Substitutions in a nanobody designed against a DUF370 domain-containing protein

The target is a DUF370 domain-containing protein from Eubacteriales.

Target sequence: MYVHLGADLSIPFHMIVGIFDLDAIPESAEDTLAFMARAEKDAKLDLLVPDIPRSLIVSLDRSYLSAVSAQTLRARCSDQKHLQYEDLK

Starting nanobody, numbered sequentially along the chain: QVQLVETGGGLVQAGGSLRLSCAASGRSISRYTVAWFRQAPGTEREFVALINPDGDTNYADSVKGRFVISRDNDKNMAYLQMNSLKSEDTAIYYCGAQKYGIKLLGTDPRFYLYWGQGTQVTVSS

Structure prediction before any mutation:
């Protein structure tokens, strides 16, 4: 089961570790900034489209900056959980 | 905590020059990306120029060839040399600092946690 992150990229649902909302970056975002800087230095941070990023998707092997909102991506992940649950029944 | 103070704004005729200074205190900014943004009335903050910790620079297309950003880490300062000023350069200029120098996000004001109060630049025709 794949989740569409934006552009033409979809990744397996089980690879997703976290989805972070970049539209609401508070002053306490220090840890998120540090994480993104380390991922960029390691060449493991991708900008999916040359547009204003709205979400950070952390996966097991790399991270993505997406123009799709965190709310929309979380809804896509909930739809994948629902589909997987129905398959198991 | 980093505090930033901009100086050097003022009134200047079109075609003239100004040099803005950004003085940082509280902590060394040598590992920070420092950027200048500007805001005219009724607009959002617009990226002008940045300088990364490694010395790489980037400029908005509207200021390329006219503005030069620089830094002096020993003095904990950054500078914006503005030449060939035009009336559309009239704005409040803000210095911002981004702690980790994330290059993919350097032109996005949302990722700058530290800001000065701004300095007014007015370019008369």
């Amino acid at each position: 089961m794949y989740v569409h992150l934006g552009a033409d990229l979809s990744i397996p649902f089980h690879m997703i570790v976290g989805i972070f909302d970049l539209d609401a970056i508070p002053e306490s975002a220090e840890d998120t900034l540090a994480f993104m800087a380390r991922a960029e230095k390691d060449a493991k941070l991708d900008l999916l489209v040359p547009d204003i990023p709205r979400s950070l998707i952390v996966s097991l092997d790399r991270s993505y900056l997406s123009a799709v909102s965190a709310q929309t991506l979380r809804a896509r992940c909930s739809d994948q959980k629902h589909l997987q649950y129905e398959d198991l029944k | 905590q980093v505090q930033l103070v901009e100086t050097g704004g003022g009134l200047v005729q079109a075609g003239g020059s100004l040099r803005l200074s950004c003085a940082a205190s509280g902590r060394s900014i040598s590992r920070y990306t420092v950027a200048w943004f500007r805001q005219a009335p009724g607009t959002e903050r617009e990226f002008v120029a940045l300088i990364n910790p490694d010395g790489d620079t980037n400029y908005a297309d509207s200021v390329k060839g006219r503005f030069v950003i620089s830094r002096d880490n020993d003095k904990n300062m950054a500078y914006l040399q503005m030449n060939s000023l035009k009336s559309e350069d009239t704005a409040i200029y803000y210095c911002g600092a981004q702690k980790y120098g994330i290059k993919l996000l350097g032109t996005d004001p949302r990722f700058y946690l530290y800001w000065g109060q701004g300095t007014q630049v007015t370019v008369s025709s």

All structures described here, and the effect of every sequence change, are computed predictions rather than measurements.

(1) The first variant has threonine in place of Ser28, a CDR1 residue with no steady contact with the target. It ranks about level with the parent (the best design so far, here the starting nanobody) and is set aside. Thr28 makes no steady contact either, so its extra methyl group probably has nothing to act on.

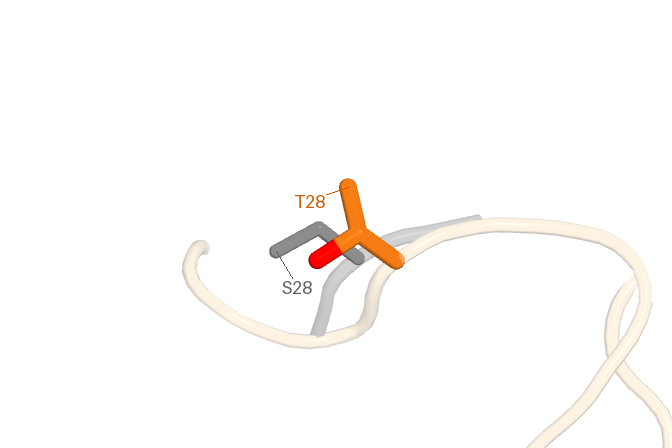
Threonine in place of Ser28, with no target residue near enough to draw; close-ups show the old side chain in gray, the new one in orange and target residues in blue. The close-ups each come from a single predicted structure, whose polar contacts are dashed; some don't hold up in repeat predictions, and the text doesn't count them.

(2) Leucine is put in place of Asp108, which lies in CDR3 and only grazes target Ile52 and Pro53. The substitution is predicted to be harmless but brings no gain, and the parent stands. Leu108 rests against Pro53, a nonpolar contact that is apparently too modest to matter.

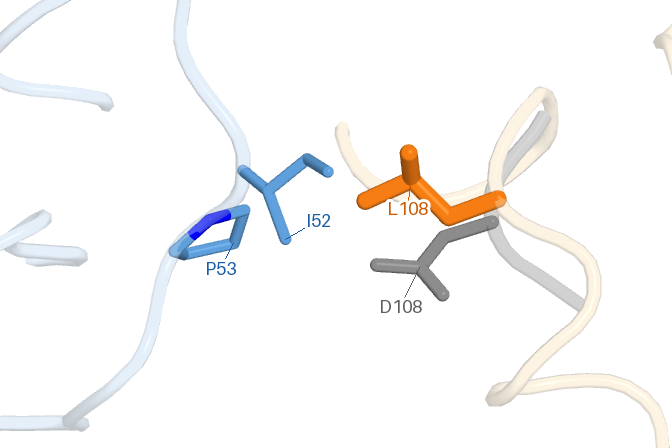
Leucine in place of Asp108, with target Ile52 and Pro53.

(3) Tyr100 of CDR3 lies against Leu33, Ala34 and Ala37 on a target helix. With phenylalanine in its place, predicted binding is essentially unchanged, and tyrosine is retained. Phe100 covers the same residues along with target Glu30, suggesting that the ring does the work and the hydroxyl is dispensable in this parent.

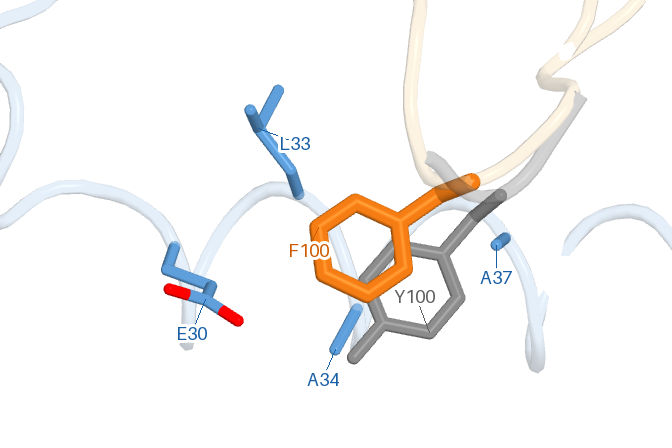
Phenylalanine in place of Tyr100, with target Glu30, Leu33, Ala34 and Ala37.

(4) This variant carries asparagine in place of Arg110, a CDR3 residue that forms a salt bridge with target Asp23 and hydrogen bonds to the backbone of target Leu22 and Pro53. It ranks lower and is dropped. No reliable bound arrangement emerges. Asparagine is short and neutral, so it probably can neither span these target loops nor complement the aspartate's charge.

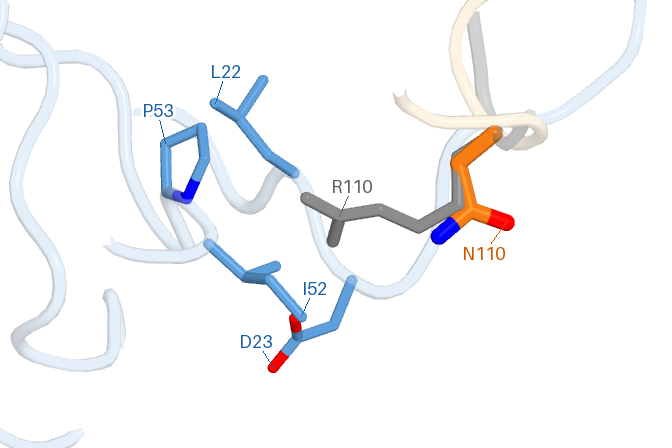
Asparagine in place of Arg110, superimposed on the parent's pose, with target Leu22, Asp23, Ile52 and Pro53.

(5) Lysine takes the place of Ile102, which sits in CDR3 against Leu33, Met36 and Ala37 of the target helix. This is predicted to impair binding severely, and isoleucine stays. The variant cannot be placed on the target with confidence. A likely cause is that a long, charged side chain fits poorly on a nonpolar patch suited to a compact, branched one.

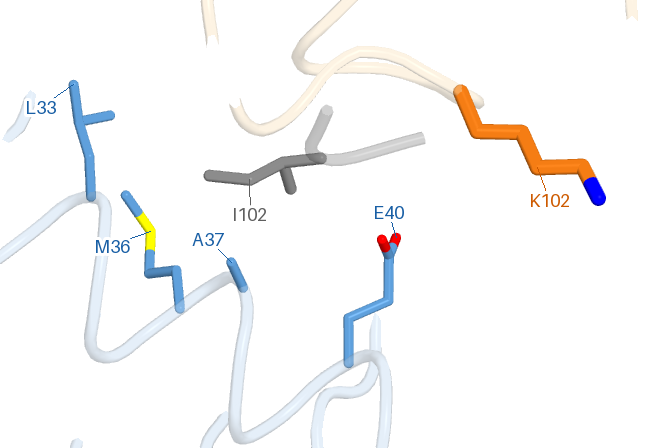
Lysine in place of Ile102, superimposed on the parent's pose, with target Leu33, Met36, Ala37 and Glu40.

(6) Leu105 of CDR3 packs against target Met36 and Leu65. Alanine in its place is predicted to weaken binding and is not kept. The position of the nanobody becomes uncertain, plausibly because a methyl group cannot fill the hydrophobic space between the target's helix and strand.

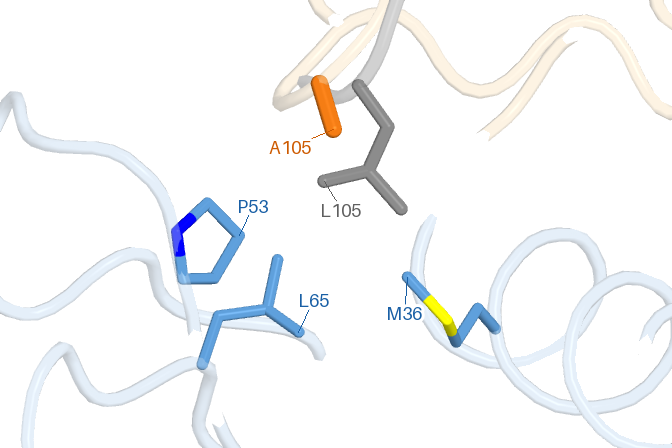
Alanine in place of Leu105, with target Met36, Pro53 and Leu65.

(7) The same contacts with target Met36 and Leu65 are at issue with proline in place of Leu105. The variant ranks far lower than the parent and is discarded. Its binding mode is unresolved. Proline lacks leucine's reach and also constrains the backbone, which may distort this stretch of CDR3.

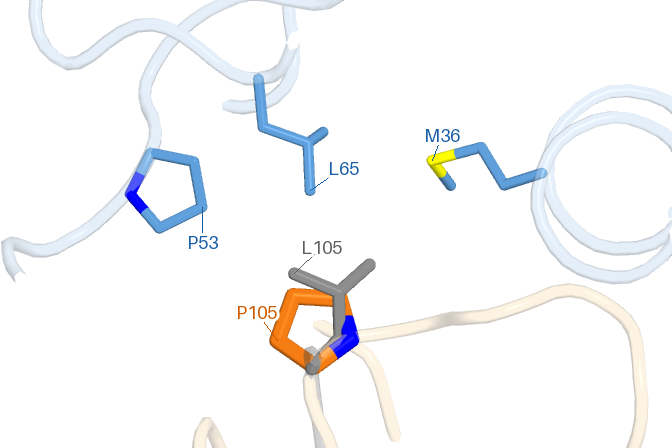
Proline in place of Leu105, superimposed on the parent's pose, with target Met36, Pro53 and Leu65.

(8) Glycine is introduced in place of Lys103, a CDR3 residue whose backbone hydrogen bonds to target Glu40. The substitution is predicted to be very harmful, so lysine remains. No convincing complex is obtained. Glycine could in principle make the same backbone bond, but it may loosen the loop, and it removes a positive charge near the glutamate.

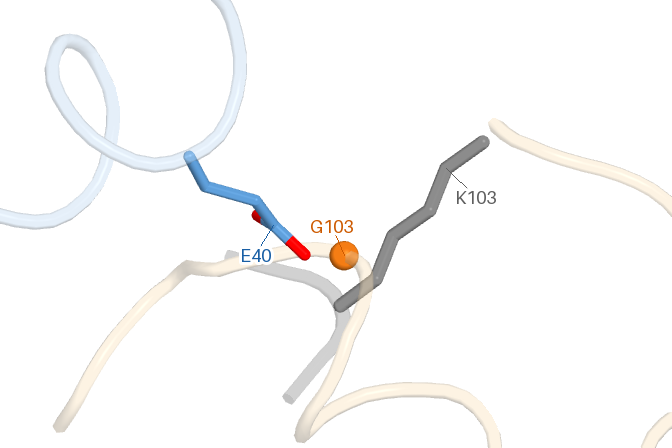
Glycine in place of Lys103, with target Glu40.

(9) Arginine in place of Tyr100 exchanges the ring lying on target Leu33, Ala34 and Ala37 for a flexible, charged chain. The variant ranks lower and is not carried forward. It has no well-defined pose. Since phenylalanine is tolerated, this nonpolar helix face seems to prefer an aromatic ring, even with the acidic target Glu30 nearby.

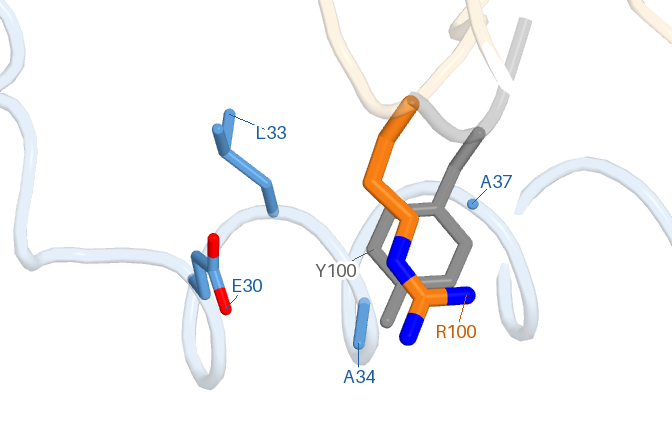
Arginine in place of Tyr100, with target Glu30, Leu33, Ala34 and Ala37.

(10) The next variant has tyrosine in place of Lys103, the residue bonded through its backbone to target Glu40. Binding is predicted to weaken, and the parent is unchanged. Again the complex is poorly defined. Glycine and tyrosine both remove the positive charge, so lysine may help through attraction to Glu40, although the backbone bond alone does not explain the preference.

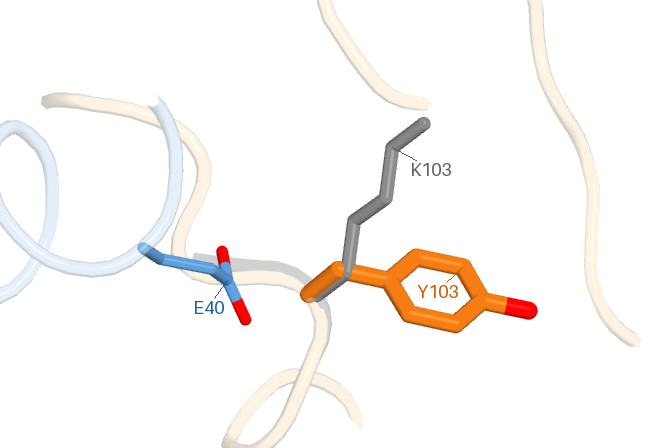
Tyrosine in place of Lys103, with target Glu40.

(11) Tyrosine is placed at the site of Leu105, against target Met36 and Leu65. A large loss of binding is predicted, and leucine is kept. No dependable pose is found, and the rigid ring may be too bulky. Taken with alanine and proline, this suggests a site that selects for leucine's size and shape.

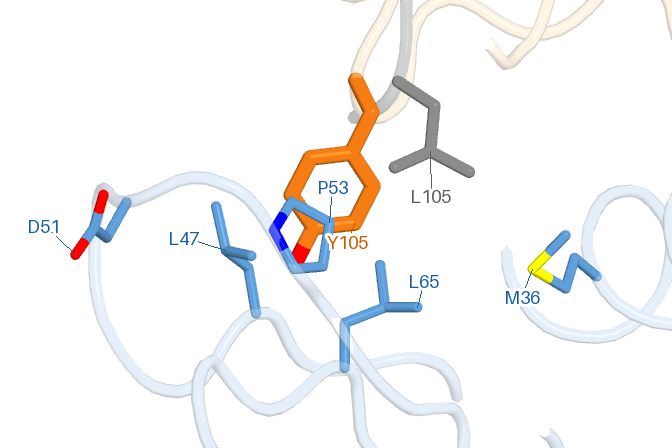
Tyrosine in place of Leu105, superimposed on the parent's pose, with target Met36, Leu47, Asp51, Pro53 and Leu65.

(12) Tyrosine is put in place of Asp108, which has only glancing contact with target Ile52 and Pro53. The substitution is predicted to improve binding, and this variant becomes the parent. Tyr108 lies against target Asp51, Ile52 and Pro53 and hydrogen bonds to the Asp51 backbone, while nanobody Leu105 gains contact with Pro53. Leucine also removed the negative charge without benefit, so the gain probably comes from the ring's broader coverage of this loop, perhaps aided by the hydrogen bond.

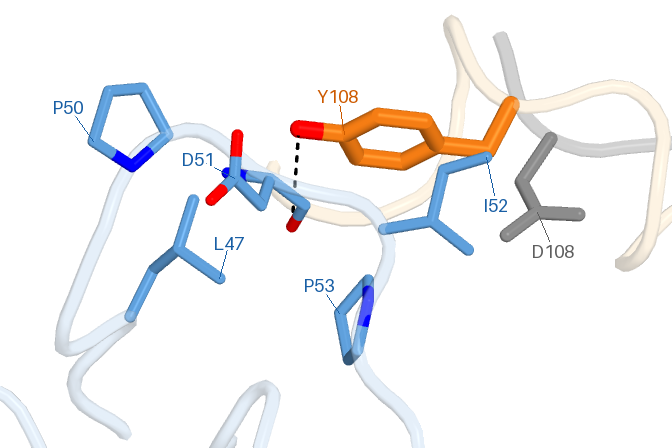
Tyrosine in place of Asp108, with target Leu47, Pro50, Asp51, Ile52 and Pro53.

(13) Gly101 of CDR3 just brushes target Glu40. With tyrosine in its place the variant ranks higher, and it is adopted as the parent. Tyr101 makes only light contact with target Ala37 and Glu40, and packing is lost between nanobody Tyr100, Lys103 and Phe111 and target Ala37, Glu40 and Leu22, respectively. The contacts do not explain the gain; replacing glycine may steady the loop.

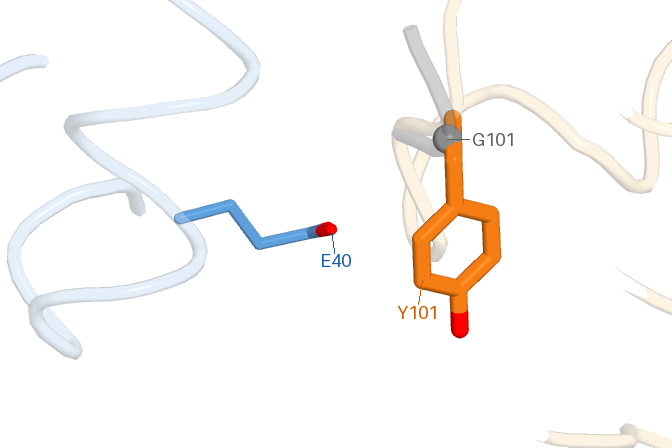
Tyrosine in place of Gly101, with target Glu40.

(14) Leucine in place of Ile102 moves the branch point of the side chain that meets target Leu33, Met36 and Ala37. It is predicted to weaken binding greatly and is rejected. Leu102 only skims target Ala37 and Glu40. Nanobody Leu104 loses target Leu45 and Leu65, nanobody Tyr100 trades target Glu30 for Ala37, and nanobody Leu105 gains packing and a backbone hydrogen bond with Glu40. The loop appears to shift, implying that isoleucine's shape matters as well as its hydrophobicity.

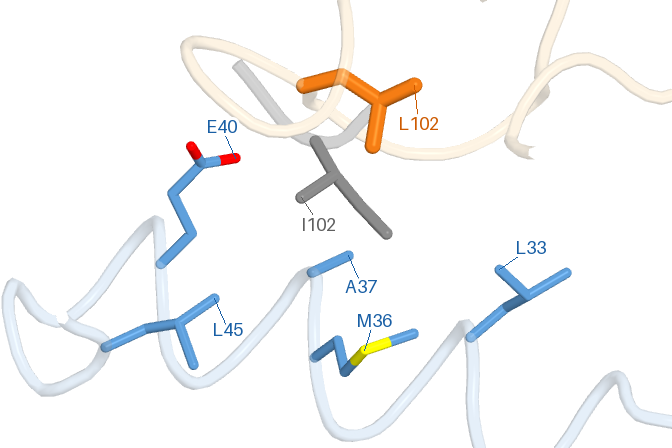
Leucine in place of Ile102, with target Leu33, Met36, Ala37, Glu40 and Leu45.

(15) Serine takes the place of Gly106, a CDR3 residue without steady target contact. The substitution is predicted to be helpful and joins Tyr101 and Tyr108 in the parent. Ser106 also stays off the target, but nanobody Tyr100 gains a hydrogen bond to target Glu30, and nanobody Ile102 loses contact with target Leu33. The effect is presumably indirect, perhaps through reduced loop flexibility.

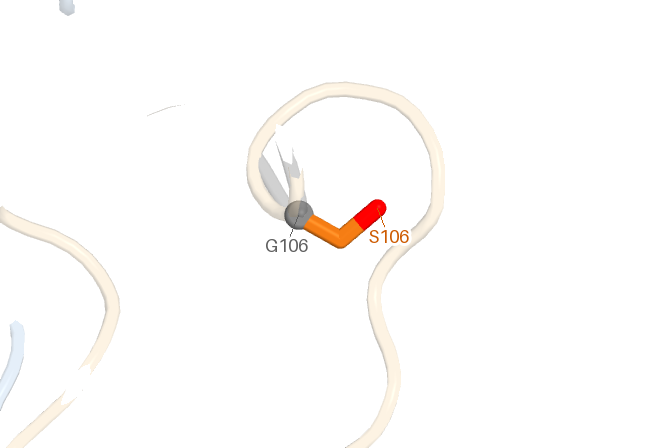
Serine in place of Gly106, with no target residue near enough to draw.

(16) Threonine in place of Ser28 is tested on the current parent, where this CDR1 residue still has no steady target contact. The ranking hardly moves, and serine is retained. Thr28 likewise stays clear of the target, consistent with a position outside the interface.

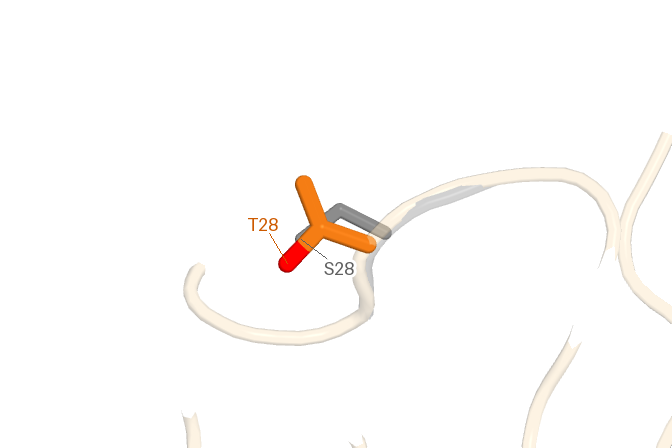
Threonine in place of Ser28 in the current parent, with no target residue near enough to draw.

(17) Ile102, now resting on target Met36 and Ala37, has threonine put in its place. The variant ranks much lower and is abandoned. Thr102 touches both residues and target Glu40, and nanobody Phe111 gains target Ile25. However, nanobody Lys99 loses its salt bridge with target Glu30, and nanobody Leu113 loses target Glu27. Threonine branches like isoleucine but is smaller and polar, so together with lysine and leucine it suggests a need for both shape and hydrophobic bulk.

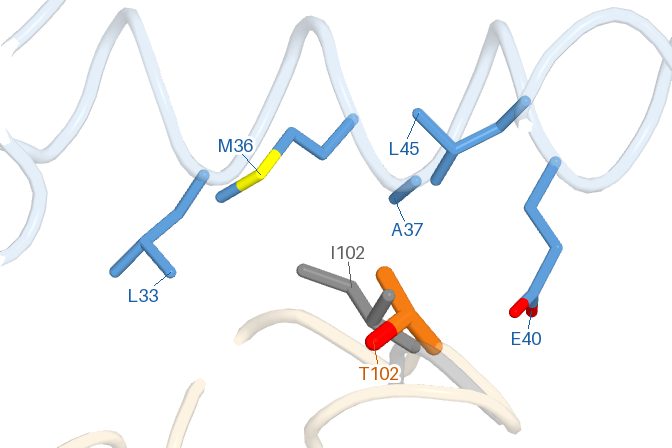
Threonine in place of Ile102, with target Leu33, Met36, Ala37, Glu40 and Leu45.

(18) Serine is put in place of Tyr100, which in this parent hydrogen bonds to target Glu30 and lies against Glu30, Leu33 and Ala34. This is predicted to impair binding substantially, and tyrosine is kept. Ser100 retains only Leu33. The salt bridge from nanobody Lys99 to Glu30 disappears, as does the contact of nanobody Leu113 with target Pro26, and nanobody Arg110 switches its hydrogen bond from the backbone of target Asp23 to that of Pro53. New contacts of nanobody Ile102 and Phe111 with target Leu33 and Ile25, respectively, evidently do not make up for the missing ring.

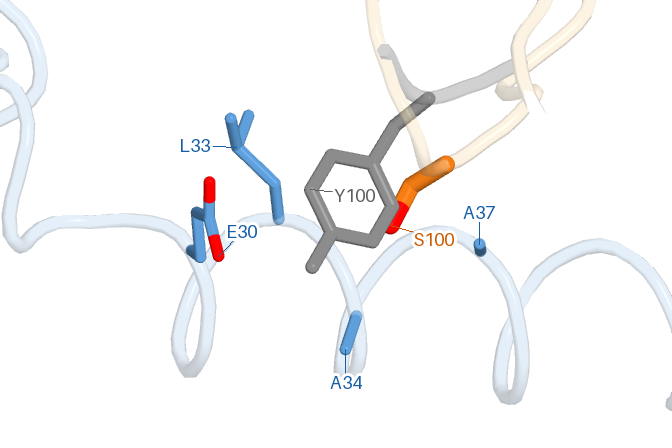
Serine in place of Tyr100, with target Glu30, Leu33, Ala34 and Ala37.

The best design overall is variant 15, with tyrosine in place of both Gly101 and Asp108 and serine in place of Gly106. It ranks far higher than the starting nanobody, and its predicted interface is of moderate confidence.

Final sequence: QVQLVETGGGLVQAGGSLRLSCAASGRSISRYTVAWFRQAPGTEREFVALINPDGDTNYADSVKGRFVISRDNDKNMAYLQMNSLKSEDTAIYYCGAQKYYIKLLSTYPRFYLYWGQGTQVTVSS

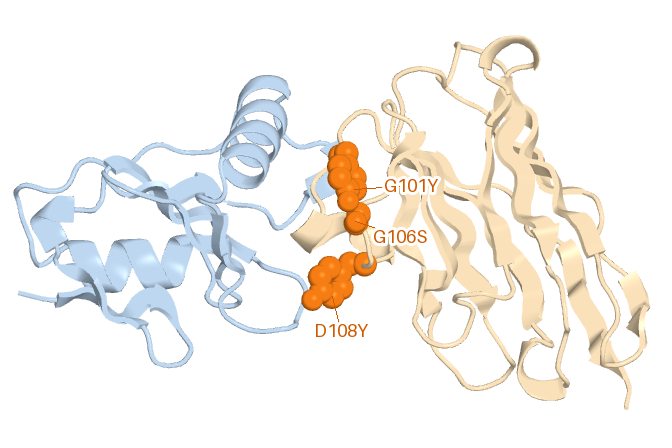
The final complex, with the target in pale blue, the nanobody in pale orange and the side chains that differ from the start as orange spheres.

The predictions favor an interface carried by CDR3, with a nonpolar center and polar contacts around it. On the target helix, they favor an aromatic ring at nanobody position 100, over Leu33 and Ala34, and isoleucine specifically at 102, against Met36 and Ala37. Nanobody Leu104, which was not varied, covers target Leu45, Asp46, Leu47 and Leu65, and leucine is preferred at 105, among target Met36, Pro53 and Leu65. At 108, tyrosine suits the target loop around Asp51 and Ile52.

Around this center, the predictions favor keeping nanobody Lys103, which like Leu104 bonds to target Glu40 through its backbone, and Arg110, which in the final design bonds to the backbone of target Asp23 and lies against Ile52. Nanobody Lys99 pairs with target Glu30, and Leu113 meets target Pro26 and Glu27, though neither was varied. Tyrosine at 101 and serine at 106 are preferred to glycine, possibly because they steady the loop. The models disfavor small or charged replacements for the ring at 100, even close relatives of isoleucine at 102, smaller or bulkier residues at 105, and loss of the basic side chains at 103 and 110.